Client: My target is a bacterial TrpR protein of the YerC/YecD family, with this sequence: MELEKQLQSKETRELARAILRLRNEEEALMFFRDLFTLEELADASRRWAVARMLEKKMTFDEIERKTGMSSATIARVNYWIHHGMGGYKLMLKRCS

The starting design is an 89-residue minibinder: SKRLARLARGGKWTRAELEEDLEDQIKEMGEARADANRYISWMASKAMKKTSSKKDKKAIRKEAKAEKKEVKKYVKEIVKMWKKKFAAQ

Backbone model:
């Protein structure tokens, strides 16, 4: 299966460009609420929260207790911060 | 999910629930490793398309293999830690 080709699809690039047009938090919440199910949005929000907690040097155990996220999810976010496309690092720096 | 439901219930998890959670996390970690490997392969493929040099292509493949080995090591260390914690329950 060529899942990584989805990243380069016209639909995915168009979505990325639409996100770049959001002007503020209110507009982002409106678009995300319409675009995602609440479950999808909650999952993405928790992964971002985990990334921020890892940047603050919280342990996996502390993050599990605070968020209820599985250890596997936390481990995956940690790995991708260091070895992914750099998106987590980019946004962690900008939002620090 | 079963994990979120158990956390919301509160109280001490049974041995069976702990074992099921361990198995679920190992499976999820395997899926995460597969995803990382696909990304590594994709990046290697992109890099090889940007060169005609057989030497460069060989180096790119060698680096991708090393990266996949590091993913494997990371996953094994995490799973080992989980199994040690489970055994101590």
């Amino acid at each position: 299966m060529e899942l990584e080709k989805q990243l380069q699809s016209k639909e995915t690039r168009e979505l990325a460009r639409a996100i770049l047009r959001l002007r503020n938090e209110e507009e982002a919440l409106m678009f995300f609420r319409d675009l995602f199910t609440l479950e999808e949005l909650a999952d993405a929000s928790r992964r971002w929260a985990v990334a921020r907690m890892l940047e603050k040097k919280m342990t996996f155990d502390e993050i599990e207790r605070k968020t209820g996220m599985s250890s596997a999810t936390i481990a995956r976010v940690n790995y991708w911060i260091h070895h992914g496309m750099g998106g987590y690092k980019l946004m962690l720096k900008r939002c620090s | 999910s079963k994990r979120l439901a158990r956390l919301a219930r509160g109280g001490k998890w049974t041995r069976a629930e702990l074992e099921e959670d361990l198995e679920d996390q190992i499976k999820e970690m395997g899926e995460a490793r597969a995803d990382a490997n696909r990304y590594i392969s994709w990046m290697a493929s992109k890099a090889m398309k940007k060169t005609s040099s057989k030497k460069d292509k060989k180096a790119i493949r060698k680096e991708a293999k090393a990266e996949k080995k590091e993913v494997k090591k990371y996953v094994k260390e995490i799973v080992k830690m989980w199994k040690k914690k489970f055994a101590a329950q």

How does it sit?

Consultant: Every structure and binding outcome here is computed, not measured. The binder's second helix runs along the target from Ser70 to Met85 and also reaches target Glu4, Leu7 and Gln8. Its first helix meets target Glu64 and the loop around Gly68, while its third touches target Asp61 and the helix running from Ser71 through Tyr79. Each mutant is compared with the template, meaning the best design so far.

Client: What does Ala36Met/Tyr74Ile do? Ala36 grazes target Tyr79 and Trp80. Tyr74 rests against target Ala75 and Tyr79, hydrogen bonding to Asn78 and the Ala75 backbone.

Consultant: Predicted binding is reduced, and no reliable pose emerges. Losing tyrosine's ring and hydroxyl may matter, though the swaps cannot be separated.

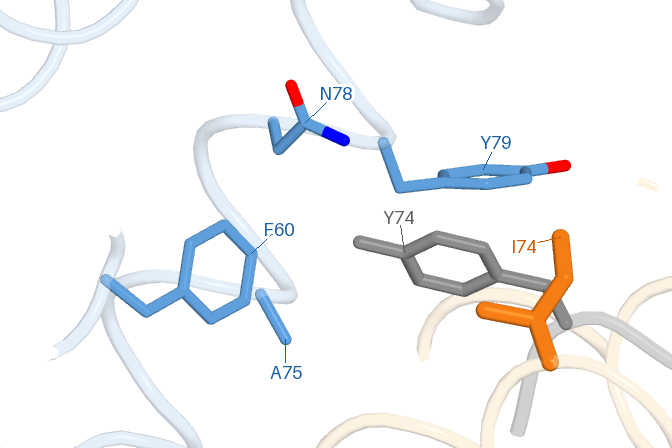
Tyr74Ile beside target Ala75, Asn78 and Tyr79, with the old side chain gray, the new one orange and target residues blue. Only one of the repeated predictions is pictured each time, with dashes for its possible hydrogen bonds; some don't hold up in repeat predictions, and the text doesn't count them.

Client: And Gln25Trp/Trp82Ser? Gln25 hydrogen bonds to the target backbone at Ser71 and Ala72, and Trp82 leans on the same residues.

Consultant: The pair is expected to hurt badly. The binder's placement becomes uncertain, perhaps because tryptophan cannot reproduce the glutamine amide's hydrogen bonds.

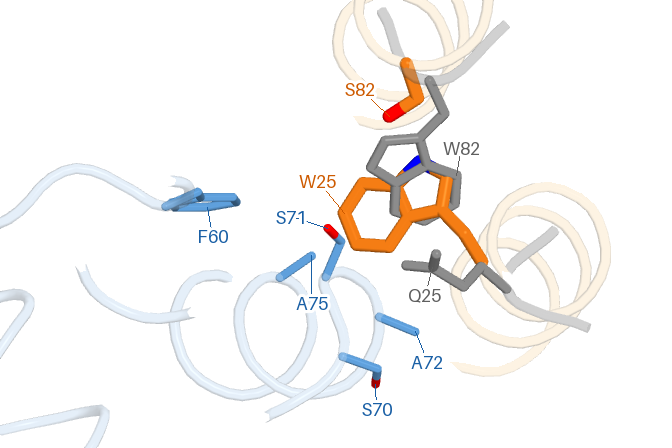
Gln25Trp/Trp82Ser near target Ser70, Ser71 and Ala72.

Client: What about Asp35Tyr/Trp42Arg? Asp35 forms a salt bridge with target Arg76, and Trp42 lies against target Glu4, Leu7 and Gln8.

Consultant: The modelled interaction gets much weaker, with no dependable pose. An acid and an aromatic surface disappear together, and either loss could be responsible.

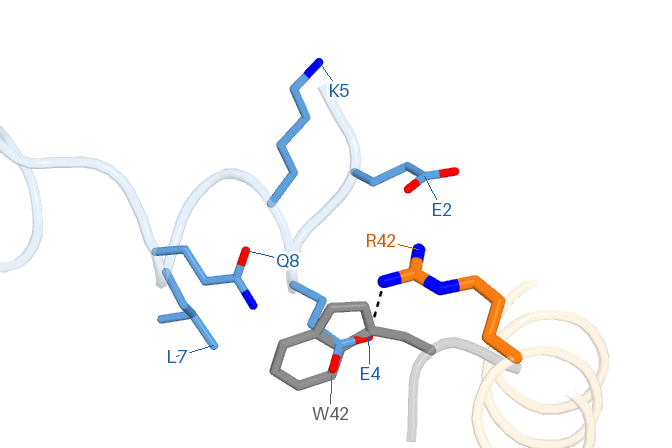
Trp42Arg beside target Glu4, Leu7 and Gln8.

Client: How does Ala32Phe fare? The alanine touches target Arg76.

Consultant: Predicted binding is about the same, so the template stays. The ring reaches target Tyr79 as well as Arg76, but that contact brings no clear gain.

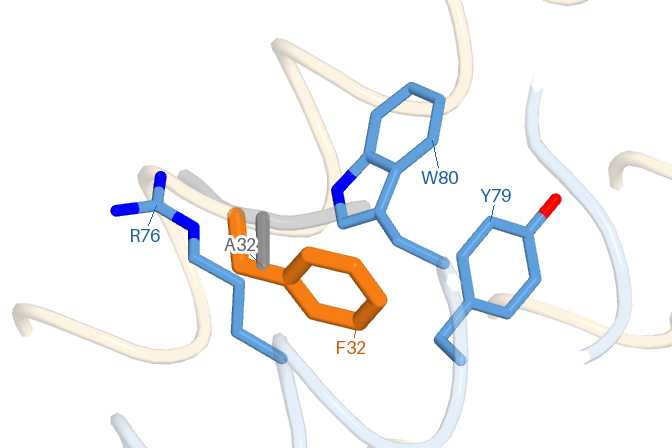
Ala32Phe with target Arg76, Tyr79 and Trp80.

Client: What of Asp35Leu, at the acid that pairs with target Arg76 and lies near target Glu4?

Consultant: It is computed to be strongly unfavorable, leaving no trustworthy pose. Leucine is similar in size but uncharged, so this lone swap suggests that the salt bridge matters.

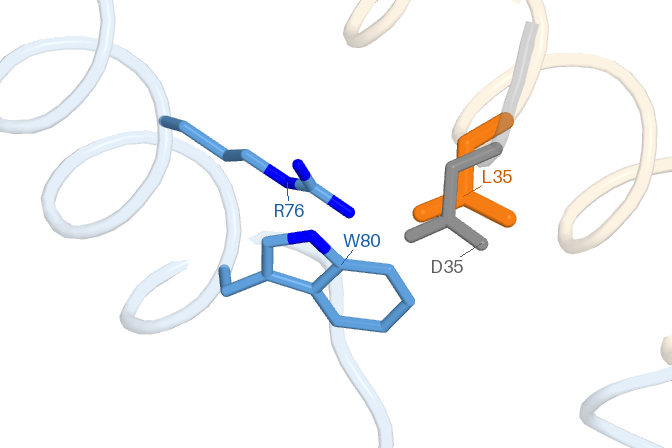
Asp35Leu near target Arg76 and Trp80.

Client: And Trp42Arg/Glu67Ile? Trp42 covers target Glu4, Leu7 and Gln8, while Glu67 only brushes target Tyr79.

Consultant: Predicted binding is sharply reduced, and the pose is unresolved. Both mutants containing Arg42 fare badly, which casts suspicion on losing the ring without isolating it.

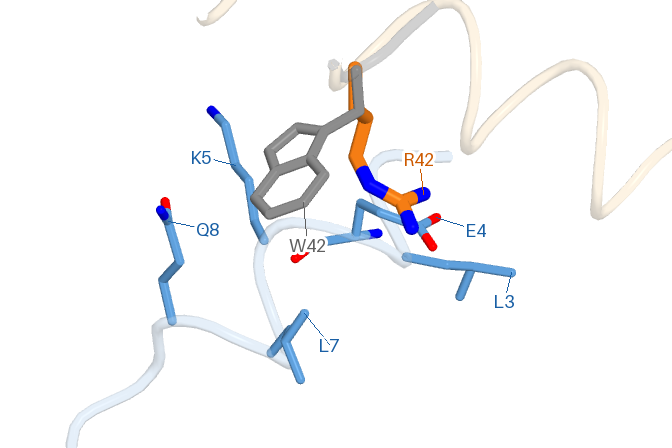
Trp42Arg, overlaid on the template's pose, near target Glu4, Leu7 and Gln8.

Client: What about Arg38Met/Lys46Gln? Arg38 skims target Met1, Leu3 and Glu4, and Lys46 hardly reaches target Gln8.

Consultant: The modelled interaction is essentially unchanged. Met38 settles against those same target residues and Gln46 hydrogen bonds to target Gln8, but binder Trp42 loses target Leu7, possibly offsetting the gains.

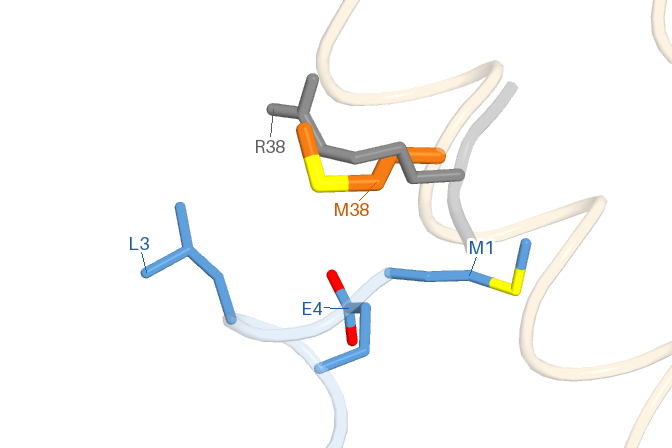
Arg38Met beside target Met1, Leu3 and Glu4.

Client: How about Val71Asp/Tyr74Met? Both original residues contact target Tyr79, and Tyr74 also holds target Ala75 and Asn78.

Consultant: This is expected to hurt. No pose is reliable, but putting a charge against an aromatic ring and removing tyrosine's hydrogen bonds are both plausible costs.

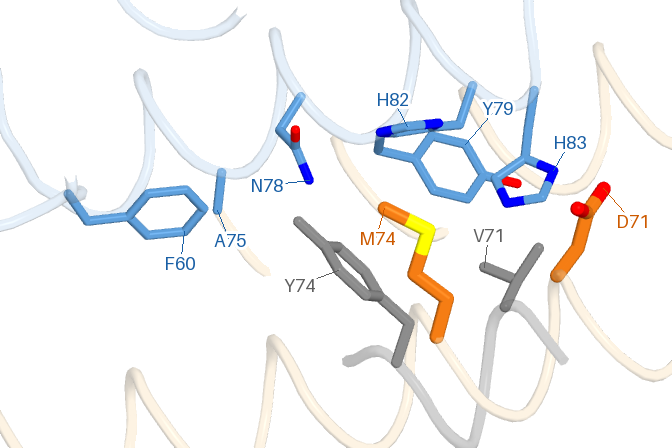
Val71Asp/Tyr74Met near target Ala75, Asn78 and Tyr79.

Client: And Met29Tyr/Tyr74Leu? Met29 sits on target Ala72 and Ala75, and Tyr74 spans target Ala75, Asn78 and Tyr79.

Consultant: The modelled interaction gets weaker, and the new contacts are uncertain. Tyr29 may crowd the target's alanines, or Leu74 may lack a needed hydroxyl.

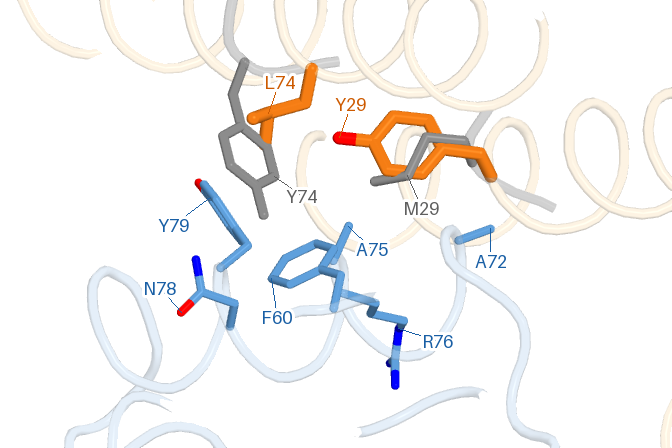
Met29Tyr/Tyr74Leu with target Ala72, Ala75, Asn78 and Tyr79.

Client: What does Asp35Gly/Tyr74Phe do? Asp35 pairs with target Arg76, and Tyr74 hydrogen bonds to target Ala75 and Asn78.

Consultant: It is computed to be very unfavorable, without a convincing pose. Losing the acid could suffice, as Asp35Leu suggests, so the hydroxyl's worth remains unclear. Glycine also tends to loosen helices.

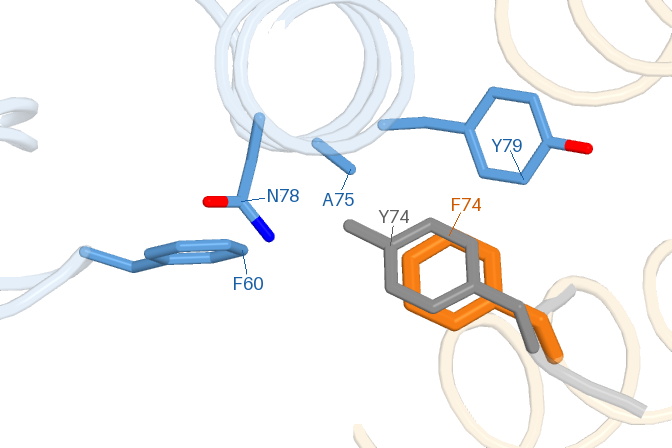
Tyr74Phe beside target Ala75, Asn78 and Tyr79.

Client: And Arg33Glu, where the arginine has no lasting contact with the target?

Consultant: Predicted binding hardly changes. Binder Ile78 now touches target Ala75, but Glu33 also stays clear of the target, which probably explains why reversing the charge is tolerated.

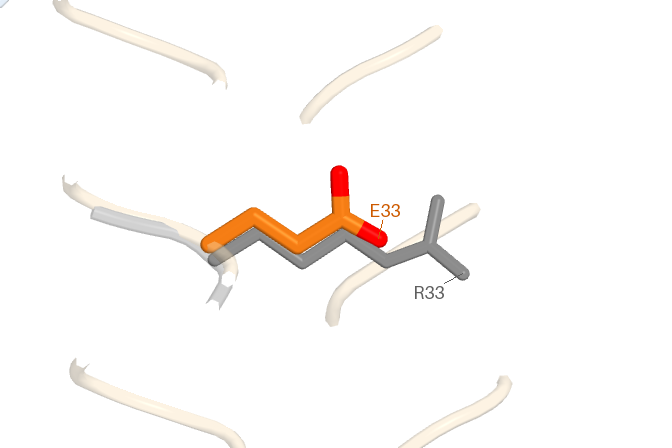
Arg33Glu, with no target residue near enough to draw.

Client: What about Arg3Lys/Lys85Tyr? Arg3 forms a salt bridge with target Glu64 and touches target Ser70, while Lys85 pairs with target Asp61.

Consultant: This is expected to hurt greatly, and the binder cannot be placed with confidence. Tyrosine lacks the charge and lysine has less reach than arginine, so either bridge may suffer.

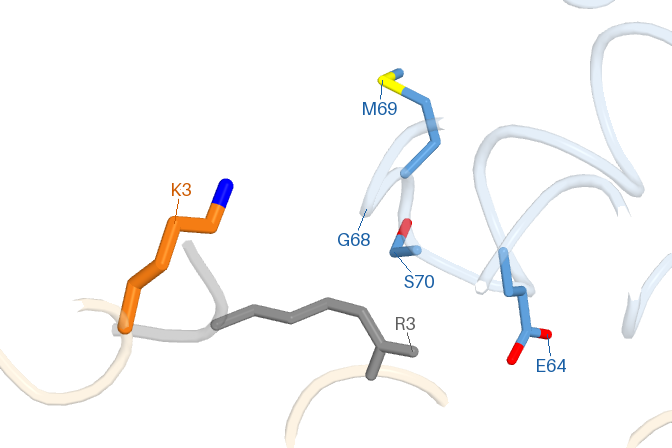
Arg3Lys, overlaid on the template's pose, near target Glu64, Gly68 and Ser70.

Client: How does Ala32Phe/Ala36Tyr fare? Ala32 touches target Arg76, and Ala36 just reaches target Tyr79 and Trp80.

Consultant: Predicted binding is improved, and this becomes the template. Phe32 lies against target Arg76 and Tyr79. Tyr36 nestles among target Tyr79, Trp80 and His83, hydrogen bonding to the His83 backbone, and binder Val71 gains a backbone hydrogen bond to target Tyr79. Since Ala32Phe alone is neutral, Tyr36 probably supplies the gain by filling this aromatic patch, perhaps with help from Phe32.

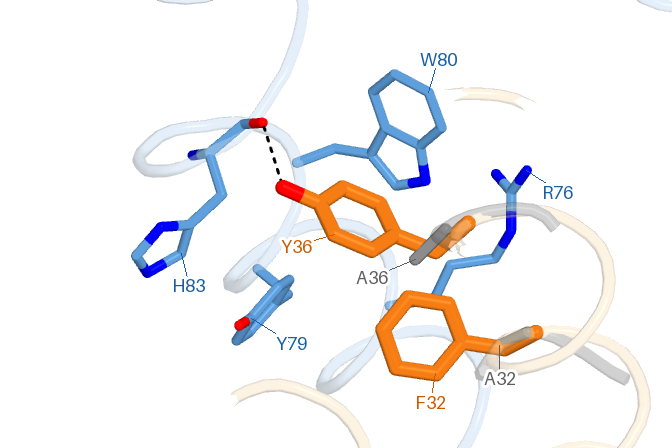
Ala32Phe/Ala36Tyr with target Arg76, Tyr79, Trp80 and His83.

Client: And Arg3His/Val71Gly? Arg3 engages target Glu64 and Ser70, and Val71 contacts target Tyr79.

Consultant: The pair is computed to be unfavorable. His3 makes no steady contact, and Gly71 keeps only the backbone hydrogen bond. Binder Leu7 also loses target Gly68, and binder Glu28 its bond to target Ser70. Both the missing salt bridge and the lost packing may contribute.

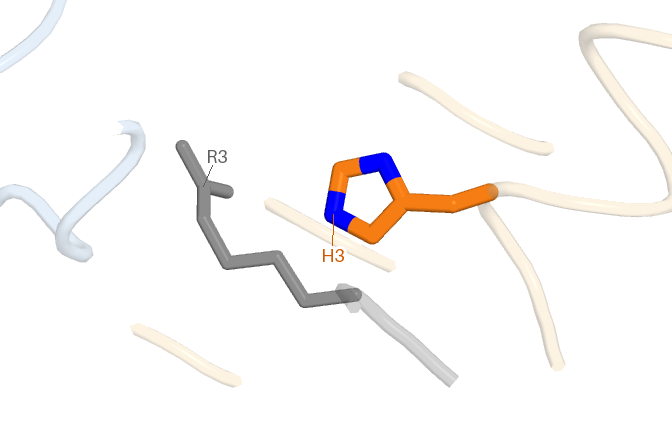
Arg3His, with the template overlaid on the new pose and no target residue near enough to draw.

Client: What about Asp35Glu/Glu67Lys? Asp35 pairs with target Arg76 but sits near the like-charged target Glu4, and Glu67 grazes target Tyr79.

Consultant: The modelled interaction gets stronger, and both swaps join the template. Glu35 keeps the salt bridge without the close approach to Glu4, while Lys67 still only grazes Tyr79. Less repulsion is a plausible reason, though neither swap is isolated.

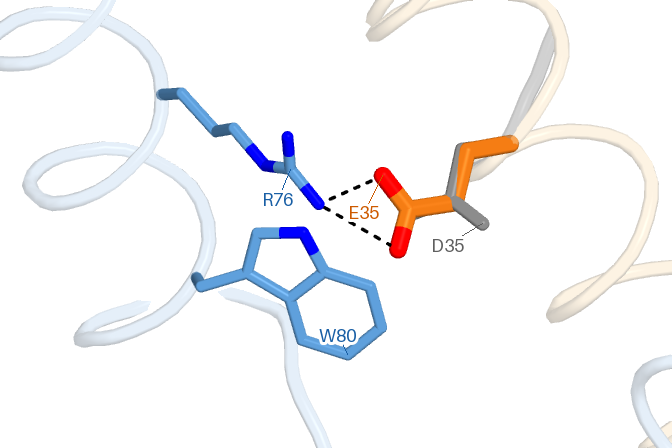
Asp35Glu near target Arg76 and Trp80.

Client: And Glu35Asp/Trp42Tyr? Glu35 pairs with target Arg76, and Trp42 now rests on target Met1, Glu4 and Gln8.

Consultant: Predicted binding is roughly unchanged, so the template stands. Asp35 keeps the bridge but again approaches Glu4. Tyr42 contacts Glu4 and hydrogen bonds to Gln8 while resting against it. The swaps may offset each other, or both may matter little.

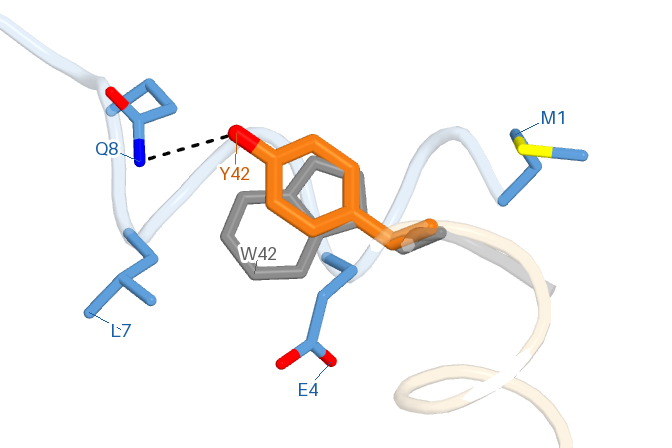
Trp42Tyr beside target Met1, Glu4, Leu7 and Gln8.

Client: What does Glu28Phe/Tyr39Thr do? Glu28 hydrogen bonds to target Ser70 and Thr73, and Tyr39 covers target Glu4, Trp80, Gly84 and Met85.

Consultant: Predicted binding is greatly reduced. Phe28 touches target Ala72, Thr73 and Arg76 without hydrogen bonding, and the short Thr39 scarcely reaches the target. Either loss could explain the drop.

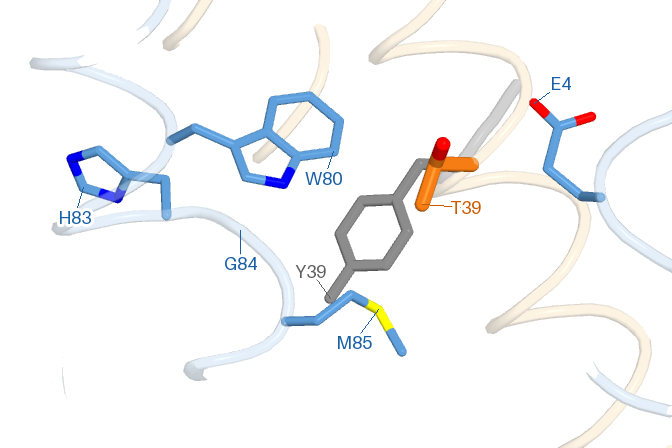
Tyr39Thr with target Glu4, Trp80, Gly84 and Met85.

Client: How about Trp82Leu? The tryptophan leans on target Ser71 and Ala72.

Consultant: It is expected to help a great deal, and it enters the template. Leu82 only brushes Ser71, but binder Gln25 gains packing against target Ser70 and Ala72, and binder Glu28 against target Thr73. Removing bulk probably lets the second helix sit more snugly. The earlier small residue here, Ser82, comes paired with Gln25Trp, which may mask any benefit.

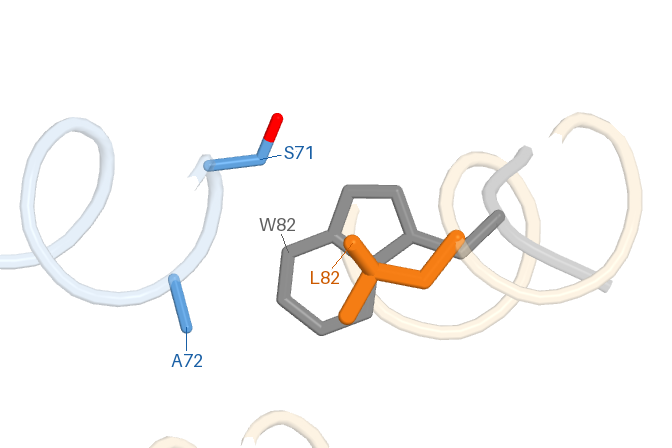
Trp82Leu beside target Ser71 and Ala72.

Client: Which design comes out best overall?

Consultant: The one carrying Ala32Phe/Asp35Glu/Ala36Tyr/Glu67Lys/Trp82Leu. Its interface is confidently modelled, and its predicted binding is much improved over the start. Its sequence is: SKRLARLARGGKWTRAELEEDLEDQIKEMGEFRAEYNRYISWMASKAMKKTSSKKDKKAIRKEAKAKKKEVKKYVKEIVKMLKKKFAAQ

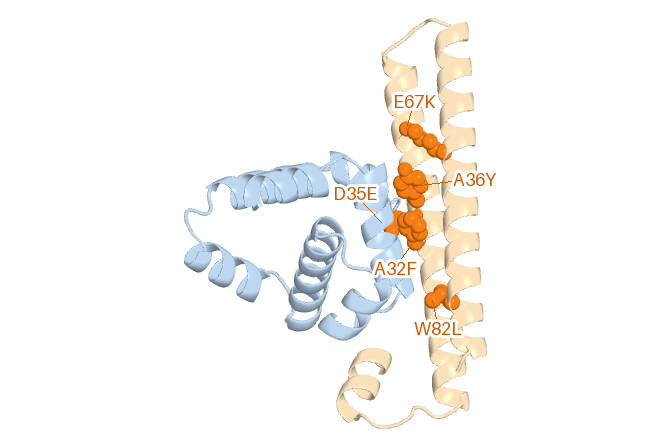
The whole final complex, with the target pale blue, the binder pale orange and side chains that differ from the start as orange spheres.

Client: What does this target want from a binder?

Consultant: The predictions favor an acid at binder position 35 facing target Arg76, along with aromatic side chains, notably Tyr36 and Tyr39, over the target's Tyr79 to Met85 stretch. They favor polar Gln25 and Glu28 for hydrogen bonds around target Ser70 to Thr73, and leucine over bulky tryptophan at nearby binder position 82.

On the less direct evidence of paired swaps, they also favor Val71 and Tyr74 against target Tyr79, tryptophan or tyrosine at binder position 42, and positive Arg3 and Lys85 opposite target Glu64 and Asp61. They argue against removing the charge at 35, shrinking 39, putting arginine at 42, replacing Tyr74, or trading the polar side chains at 25 and 28 for large rings. Added contact alone does not always improve predicted binding, and a smaller side chain can do more if it lets its neighbors fit.